The target is a bacterial CBS domain-containing protein: MERLRSVTVREMMTPDPYVVTEGVELLAAMEMMRDHDIRQMPVVDEDGRLVGIVTDRDLRQALSPHLYTEHETGQDVLDAYETVGEVMVGEPVTVMPDDGLEEVVDILLSTKVGGLPVVDLENAPIGIVTYLDVLAVLQESFE

The starting antibody Fv, numbered sequentially along each chain, is: VH: QVQLQESGPGLVKPSETLSLTCSISGVSVKYNLWSWIRQSPGKGLEWIGYIQNGRRINYNPSLKSRLTISVDTSKNQFSLKITSVTAADTAVYYCASGDHNQPRVLQYWGQGTPVTVSS VL: EIVLTQSPATLSVSPGGRASLSCRASQSILRSLSWYQQKPGQAPRLVIYGAIKLATDISPRFSGSRSGTDFNLTISRMQSGDFAVYFCQQYKNPPRTFGQGTKLEIK

Backbone model:
């Protein structure tokens, strides 16, 4: 119990996440997620500061099922070229590397978000924390 | 169910400080993006500012020098202070918030509290 | 600062009719635009967010659209409860700003 209370976000996070900017097209973001086997990415502005988070589900829900088929319409093509900034969750809840495990657990239980961007003092994303990271910490406590 | 309720004095004298509190039920004040908005006949709806995660604050630049937005986690409340008020600060004041899926969108609103700045 | 210009200032529509309200942004805001309905003596109520998405518990008679920086709110088969003031709001960048409103009144 005392060890769990001393676990920090820095220790449990997945560091150095892949990021995208608001202007990246939906299809390009989906390909990046597929190519790197990730399900979510922080979204940053031109200065590298966090502005949002986007998930593979967000991208799939925005993309038309008819794109690149014989049933494609002009709207299907326009939808495929929408950008991450149009579908992302803007200004998401975040944590910082010195925050504790208890705060992470409280946020995840309170908000039902799938992942928490970890930001530094300049609001740049330096990691992601998910339920799996919490479970990994718990697993290690069983030694 | 999320519910918001503004409270505070309805009348404030010029040059004094306007203080309002928003009481929140149904969700913790710690984690949402909490906004203050006001509405006057002359200026319509005006965004005042917000506080997110109890620590990230953004103020409307036109009011910034006179504003303080803060959180009281023990009472599940957040507050607004505007110093050195004038008649231009007469308005109905609203607190508002989004949910965690759309933090920037104002899904939840208080009922509004009128504030008059008058001698 | 991003300016939102709503037109017309007042729109008269017969019950059962169709209304189309315009909001133009002074620069690109992507889809970061919401529409609010306000009846006298009440707080604003969210109708549309993300330019096109219907808010919870809002009739599908309401729809939003976007073409570049031009946004529209359309209300079909107008009912008595739809006559109100409508505001657009951008949430792309602070300071967040509102349009001046369009009053939708019975013809």
């Amino acid at each position: 119990m005392e060890r769990l209370r001393s676990v920090t976000v820095r220790e449990m996070m997945t560091p150095d996440p892949y990021v995208v900017t608001e202007g990246v097209e939906l299809l390009a973001a989906m390909e990046m997620m597929r190519d790197h086997d990730i399900r979510q990415m922080p979204v940053v502005d031109e200065d590298g500061r966090l502005v949002g988070i986007v998930t593979d589900r967000d991208l799939r829900q925005a993309l038309s099922p008819h794109l690149y088929t014989e049933h494609e319409t002009g709207q299907d093509v326009l939808d495929a070229y929408e950008t991450v900034g149009e579908v992302m969750v803007g200004e998401p809840v975040t944590v910082m590397p010195d925050d504790g495990l208890e705060e992470v657990v409280d946020i995840l239980l309170s908000t039902k978000v799938g992942g928490l961007p970890v930001v530094d003092l300049e609001n740049a994303p330096i990691g992601i924390v998910t339920y799996l990271d919490v479970l990994a910490v718990l697993q290690e406590s069983f030694e | 169910q999320v519910q918001l309720q503004e409270s505070g004095p309805g009348l404030v004298k010029p040059s004094e400080t306007l203080s309002l509190t928003c009481s929140i039920s149904g969700v913790s004040v710690k984690y949402n993006l909490w906004s203050w908005i006001r509405q006057s006949p002359g200026k319509g709806l005006e965004w005042i500012g917000y506080i997110q995660n109890g620590r990230r604050i953004n103020y409307n630049p036109s009011l910034k020098s006179r504003l303080t937005i803060s959180v009281d986690t023990s009472k599940n409340q957040f507050s607004l202070k505007i110093t050195s008020v004038t008649a231009a600060d007469t308005a109905v004041y609203y607190c508002a918030s989004g949910d965690h899926n759309q933090p920037r969108v104002l899904q939840y609103w208080g009922q509004g509290t009128p504030v008059t700045v008058s001698s | 600062e991003i300016v939102l210009t709503q037109s017309p200032a007042t729109l008269s529509v017969s019950p059962g009719g169709r209304a189309s309200l315009s909001c133009r942004a002074s620069q690109s805001i992507l889809r970061s635009l919401s529409w609010y309905q306000q009846k006298p003596g009440q707080a604003p109520r969210l109708v549309i967010y993300g330019a096109i998405k219907l808010a919870t518990d809002i009739s599908p008679r309401f729809s939003g659209s976007r073409s570049g920086t031009d946004f529209n709110l359309t209300i079909s088969r107008m009912q008595s409860g739809d006559f109100a003031v409508y505001f657009c709001q951008q949430y792309k960048n602070p300071p967040r700003t509102f349009g001046q409103g369009t009053k939708l009144e019975i013809k």

All structures and binding effects described here are computed, and none has been measured.

What does heavy R56K/N101Q do to the starting design? Heavy Arg56, in CDR-H2, hydrogen-bonds to target Asn123, while heavy Asn101, in CDR-H3, only grazes target Val89. The pair comes out ahead in the prediction and becomes the parent for the next trial. Lys56 trades the Asn123 bond for a salt bridge with target Glu91, and Gln101 stays peripheral. The new charge pair may help, but neither mutation is tested alone.

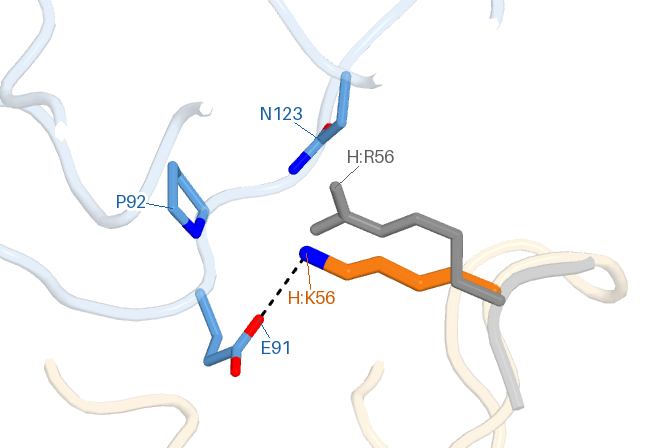
Heavy R56K near target Glu91, Pro92 and Asn123, with the old side chain gray, the new one orange and target residues blue. These views use one predicted model apiece and draw its polar contacts as dashes; only those that persist from model to model count as bonds in the text.

How does heavy Q101Y/R104S fare in CDR-H3? Heavy Gln101 brushes target Val89 and Lys112, and heavy Arg104 lies against target Gly90 and Glu91. The variant ranks far worse and is dropped. It yields no reliable bound structure, so lost arginine packing and added tyrosine bulk are only possible explanations.

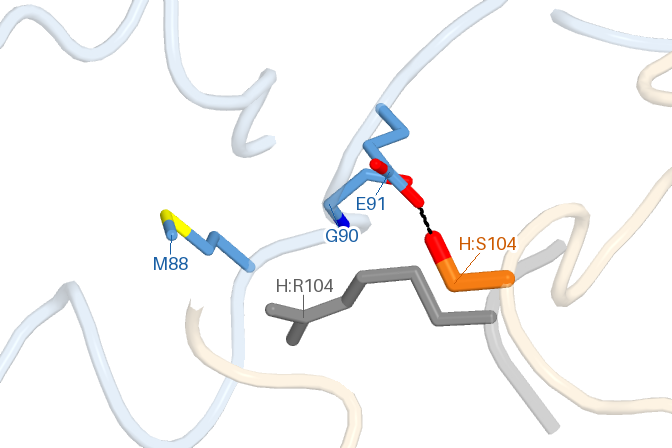
Heavy R104S with target Met88, Gly90 and Glu91.

What about heavy N53V/K56R in CDR-H2? Heavy Asn53 hydrogen-bonds to the backbone of target Thr94, and heavy Lys56 pairs with target Glu91. The calculation strongly disfavors the combination, and the parent stays. The antibody cannot be placed with confidence. Valine's side chain cannot hydrogen-bond, which may matter, though the two effects cannot be separated.

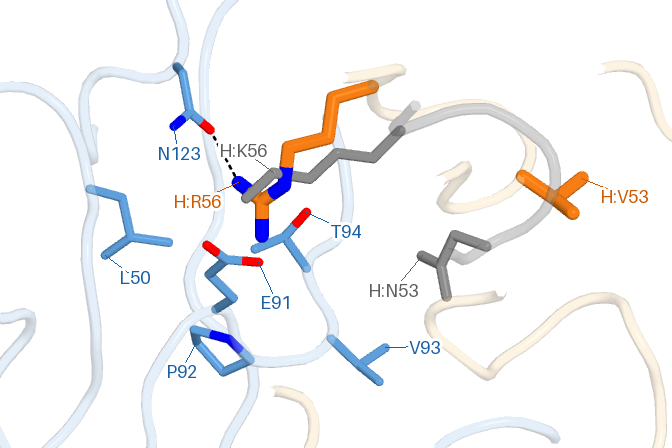
Heavy N53V/K56R near target Glu91, Pro92, Val93, Thr94 and Asn123.

How does CDR-H1 respond to heavy Y31I? Heavy Tyr31 rests on Asp106, Ile107 and Ser110 of a target helix and hydrogen-bonds to Asp106. Predicted affinity is lower, so tyrosine stays. Isoleucine keeps only the Ile107 contact, and heavy Lys30 loses its salt bridge to Asp106, although heavy His100 gains a bond to the backbone of target Thr111. This partly polar surface probably suits a broad ring with a hydroxyl better than a short hydrocarbon.

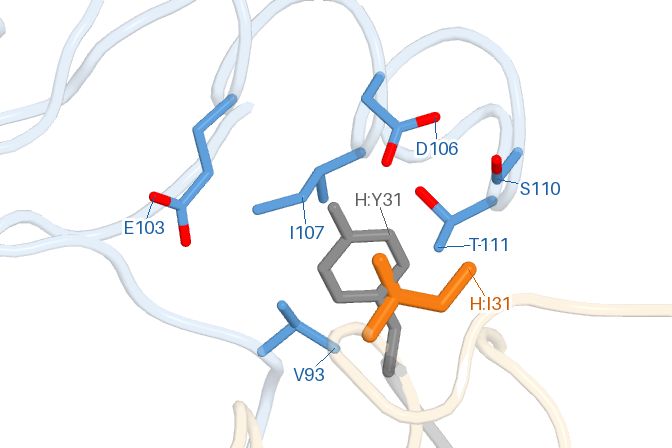
Heavy Y31I beside target Asp106, Ile107, Ser110 and Thr111.

What happens with light R31S? In CDR-L1, light Arg31 forms salt bridges with target Glu82 and Glu86. The mutation ranks better and is carried forward. Serine hydrogen-bonds to Glu86, and CDR-L2 now reaches target Tyr81: light Gly50 makes a backbone hydrogen bond, while light Ile52 and Lys53 pack against it. The smaller side chain seems to let that loop settle in, outweighing the lost salt bridges.

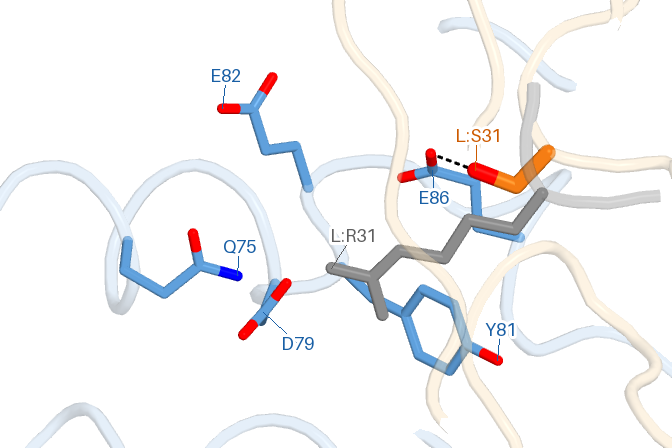
Light R31S with target Tyr81, Glu82 and Glu86.

Where does heavy K56R with light L30G leave the design? Heavy Lys56 pairs with target Glu91, and light Leu30, in CDR-L1, leans on target Glu22. This variant falls behind in the prediction and is set aside. Arg56 returns to target Asn123, and Gly30 hardly reaches the target. CDR-H2 gains hydrogen bonds, but the heavy Lys30 salt bridge and some packing by both chains disappear. Either mutation could be responsible.

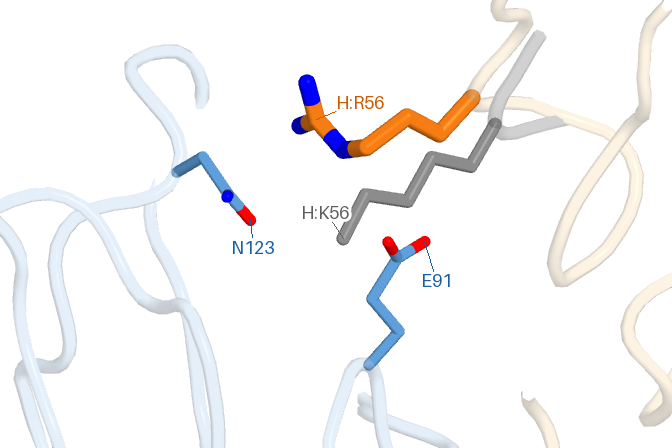
Heavy K56R with target Glu91 and Asn123.

What does heavy R104G do by itself? Heavy Arg104 covers target Gly90 and Glu91. The design ranks worse, and arginine is retained. Glycine barely reaches Glu91, and despite some new packing elsewhere, the heavy Lys56 salt bridge and the light Ser31 hydrogen bond are lost. The long side chain plausibly steadies both chains on the target.

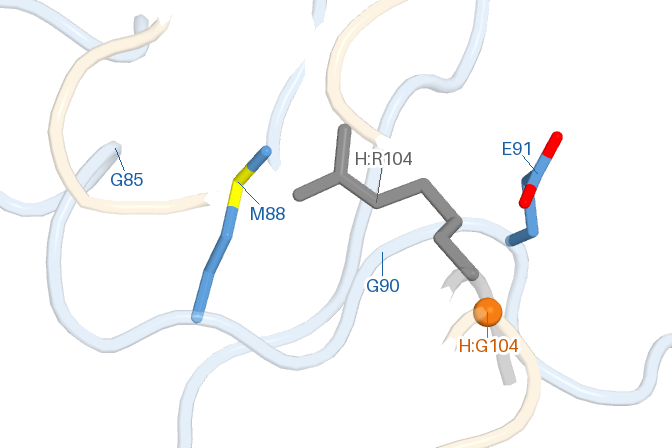
Heavy R104G near target Gly85, Met88, Gly90 and Glu91.

What difference does one extra methylene make in heavy N53Q? Heavy Asn53 bonds to the backbone of target Thr94. Glutamine is favored by the calculation and joins the parent. It keeps that bond and adds packing on target Val93. Heavy Arg55 and Lys56 give up salt bridges to target Asp99 and Glu91, and both bond to Thr94, with Lys56 also reaching the backbone of target Pro92. The longer amide apparently fits CDR-H2 more closely along this target loop.

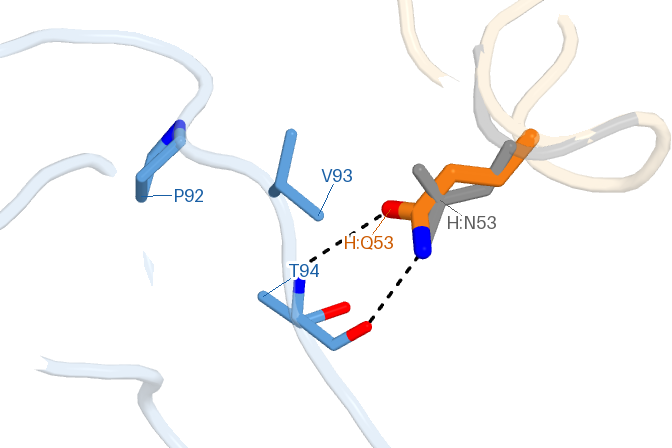
Heavy N53Q alongside target Pro92, Val93 and Thr94.

How does heavy Q53N/I57T compare? Heavy Gln53 engages target Val93 and Thr94, whereas heavy Ile57, also in CDR-H2, has no lasting contact. Predicted affinity drops, and the parent stands. Asn53 keeps the backbone bond but loses Val93, and heavy Arg55 returns from Thr94 to target Asp99. This largely undoes the previous trial, suggesting that the shorter amide is the cause, though Thr57, still out of contact, may contribute.

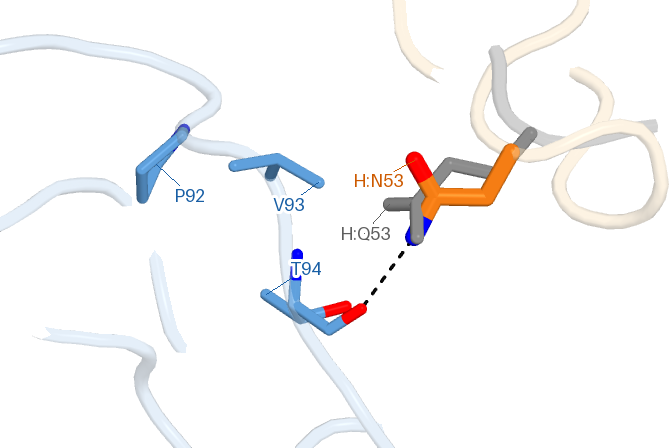
Heavy Q53N alongside target Pro92, Val93 and Thr94.

What comes of heavy Y50H/K56L in CDR-H2? Heavy Tyr50 hydrogen-bonds to target Glu91, and heavy Lys56 to target Thr94 and the Pro92 backbone. The pair lands far behind in the prediction and is discarded. No dependable complex emerges. Leucine cannot replace lysine's bonds, and histidine may be too short for Glu91, but their separate costs are unknown.

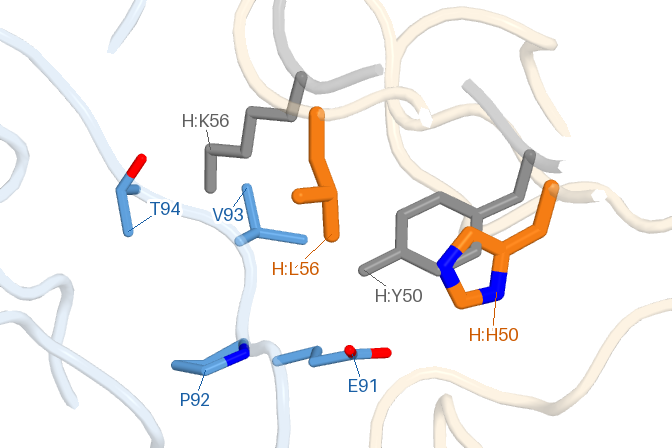
Heavy Y50H/K56L with target Glu91, Pro92, Val93 and Thr94.

What is the effect of light S32A? Light Ser32, in CDR-L1, makes no persistent contact with the target. The ranking is essentially unchanged, and serine stays. Alanine makes no contact either, so the hydroxyl seems to contribute little.

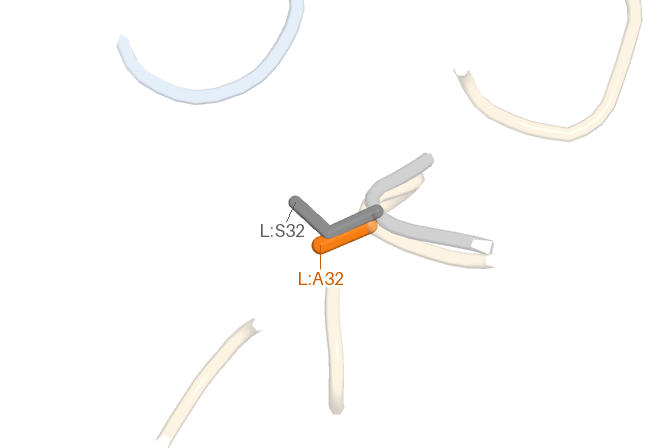
Light S32A, with no target residue near enough to draw.

And heavy D99T, which removes a charge from CDR-H3? Heavy Asp99 has no stable target contact. The prediction is about level, and the parent is kept. Threonine also stays clear of the target. Light Arg96 loses its salt bridge to target Glu91, with no evident net cost.

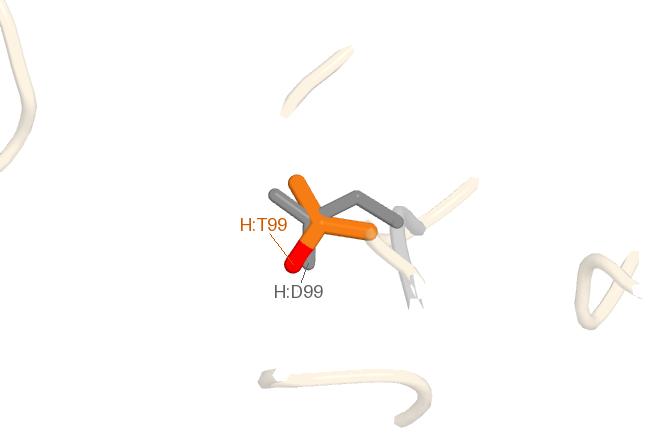
Heavy D99T, with no target residue within drawing range.

What follows from heavy S28T with light L30E? Heavy Ser28, in CDR-H1, does not hold on to the target, and light Leu30 only skims target Glu22, Gly85 and Glu86. Predicted affinity is higher, and both mutations enter the parent. Thr28 just brushes target Ser110, while Glu30 sits near Glu22, where like charges should repel. The contacts do not explain the gain, and neither mutation can be credited alone.

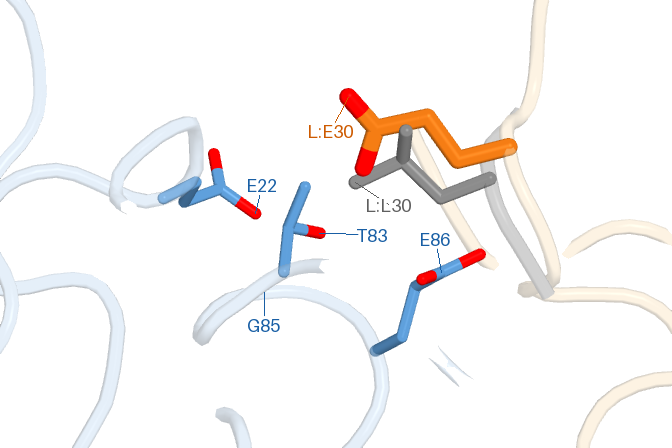
Light L30E near target Glu22, Gly85 and Glu86.

How does heavy R104K with light S31R perform? Heavy Arg104 packs against target Gly90 and Glu91, and light Ser31 bonds to target Glu86. The calculation disfavors the pair, leaving the parent in place. Lys104 preserves the packing and Arg31 regains a salt bridge to target Glu82, but the three CDR-L2 contacts with target Tyr81 vanish, and light Glu30 presses against the like-charged Glu86. This mirrors the earlier light R31S trial and points to the bulky Arg31, without clearing Lys104.

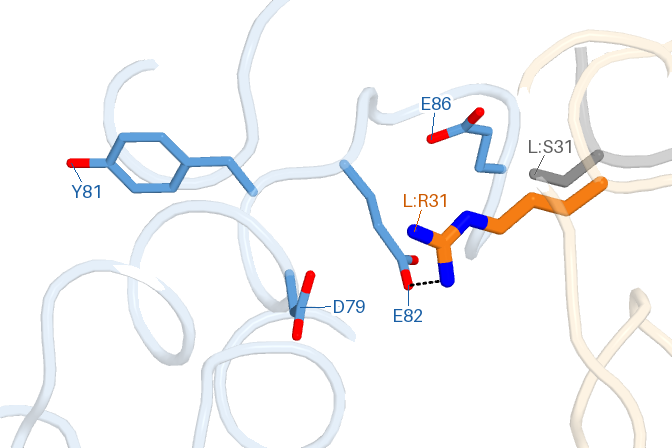
Light S31R with target Tyr81, Glu82 and Glu86.

What does heavy R104Y with light G50L bring? Heavy Arg104 lies on target Gly90 and Glu91, and light Gly50 makes a backbone hydrogen bond with target Tyr81. The variant ranks far worse and is not kept. Its placement is too uncertain to read contacts from. Leucine might crowd Tyr81, or tyrosine might fit poorly where arginine lay.

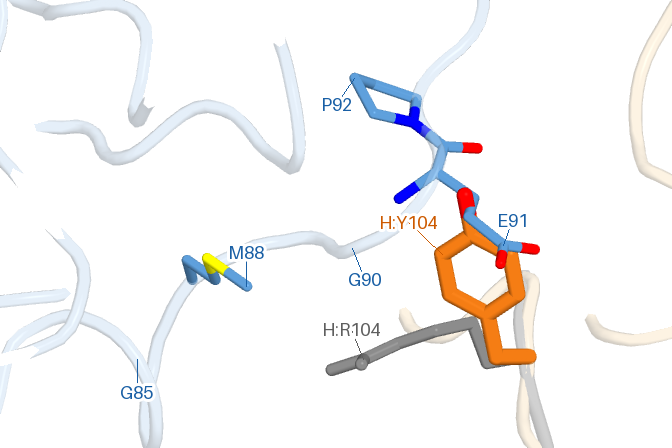
Heavy R104Y, laid onto the parent's pose, with target Met88, Gly90, Glu91 and Pro92.

The best design carries heavy S28T/N53Q/R56K/N101Q and light L30E/R31S. It ranks far better than the start, and its modelled interface is confident.

Its sequence is: VH: QVQLQESGPGLVKPSETLSLTCSISGVTVKYNLWSWIRQSPGKGLEWIGYIQQGRKINYNPSLKSRLTISVDTSKNQFSLKITSVTAADTAVYYCASGDHQQPRVLQYWGQGTPVTVSS VL: EIVLTQSPATLSVSPGGRASLSCRASQSIESSLSWYQQKPGQAPRLVIYGAIKLATDISPRFSGSRSGTDFNLTISRMQSGDFAVYFCQQYKNPPRTFGQGTKLEIK

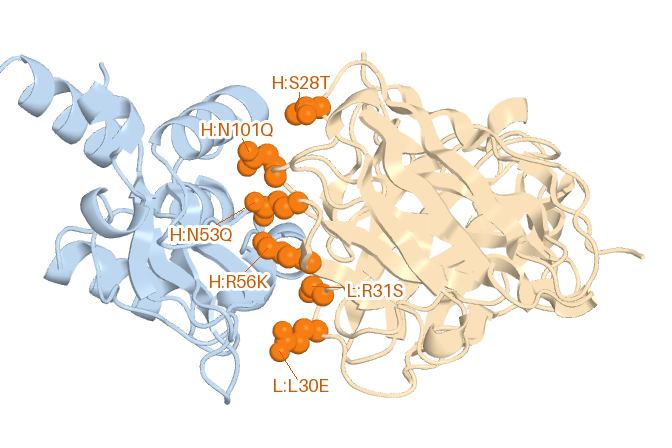
The final complex, with the target pale blue, the binder pale orange and side chains that differ from the start as orange spheres.

The predictions favor a binder that holds three areas of this target. On the loop from Val89 to Thr94, they favor long side chains able to hydrogen-bond: heavy Gln53, Arg55 and Lys56 along Pro92 to Thr94, heavy Arg104 over Gly90 and Glu91, and heavy Tyr50 bonded to Glu91. On the helix from Asp106 to Thr111, they favor the ring and hydroxyl of heavy Tyr31, with heavy Lys30 pairing with Asp106. Near target Tyr81 and Glu86, they favor a small polar residue at light 31, which appears to leave room for light Gly50, Ile52 and Lys53.

The calculations argue against shortening heavy 53, stripping the side chain from heavy 104, or putting isoleucine at heavy 31. Replacing CDR-H2's polar contacts and enlarging light 50 also look risky, though both were tried only in combinations. Salt bridges alone are a poor guide on this acidic surface, since two favored mutations gave them up for closer packing and hydrogen bonds.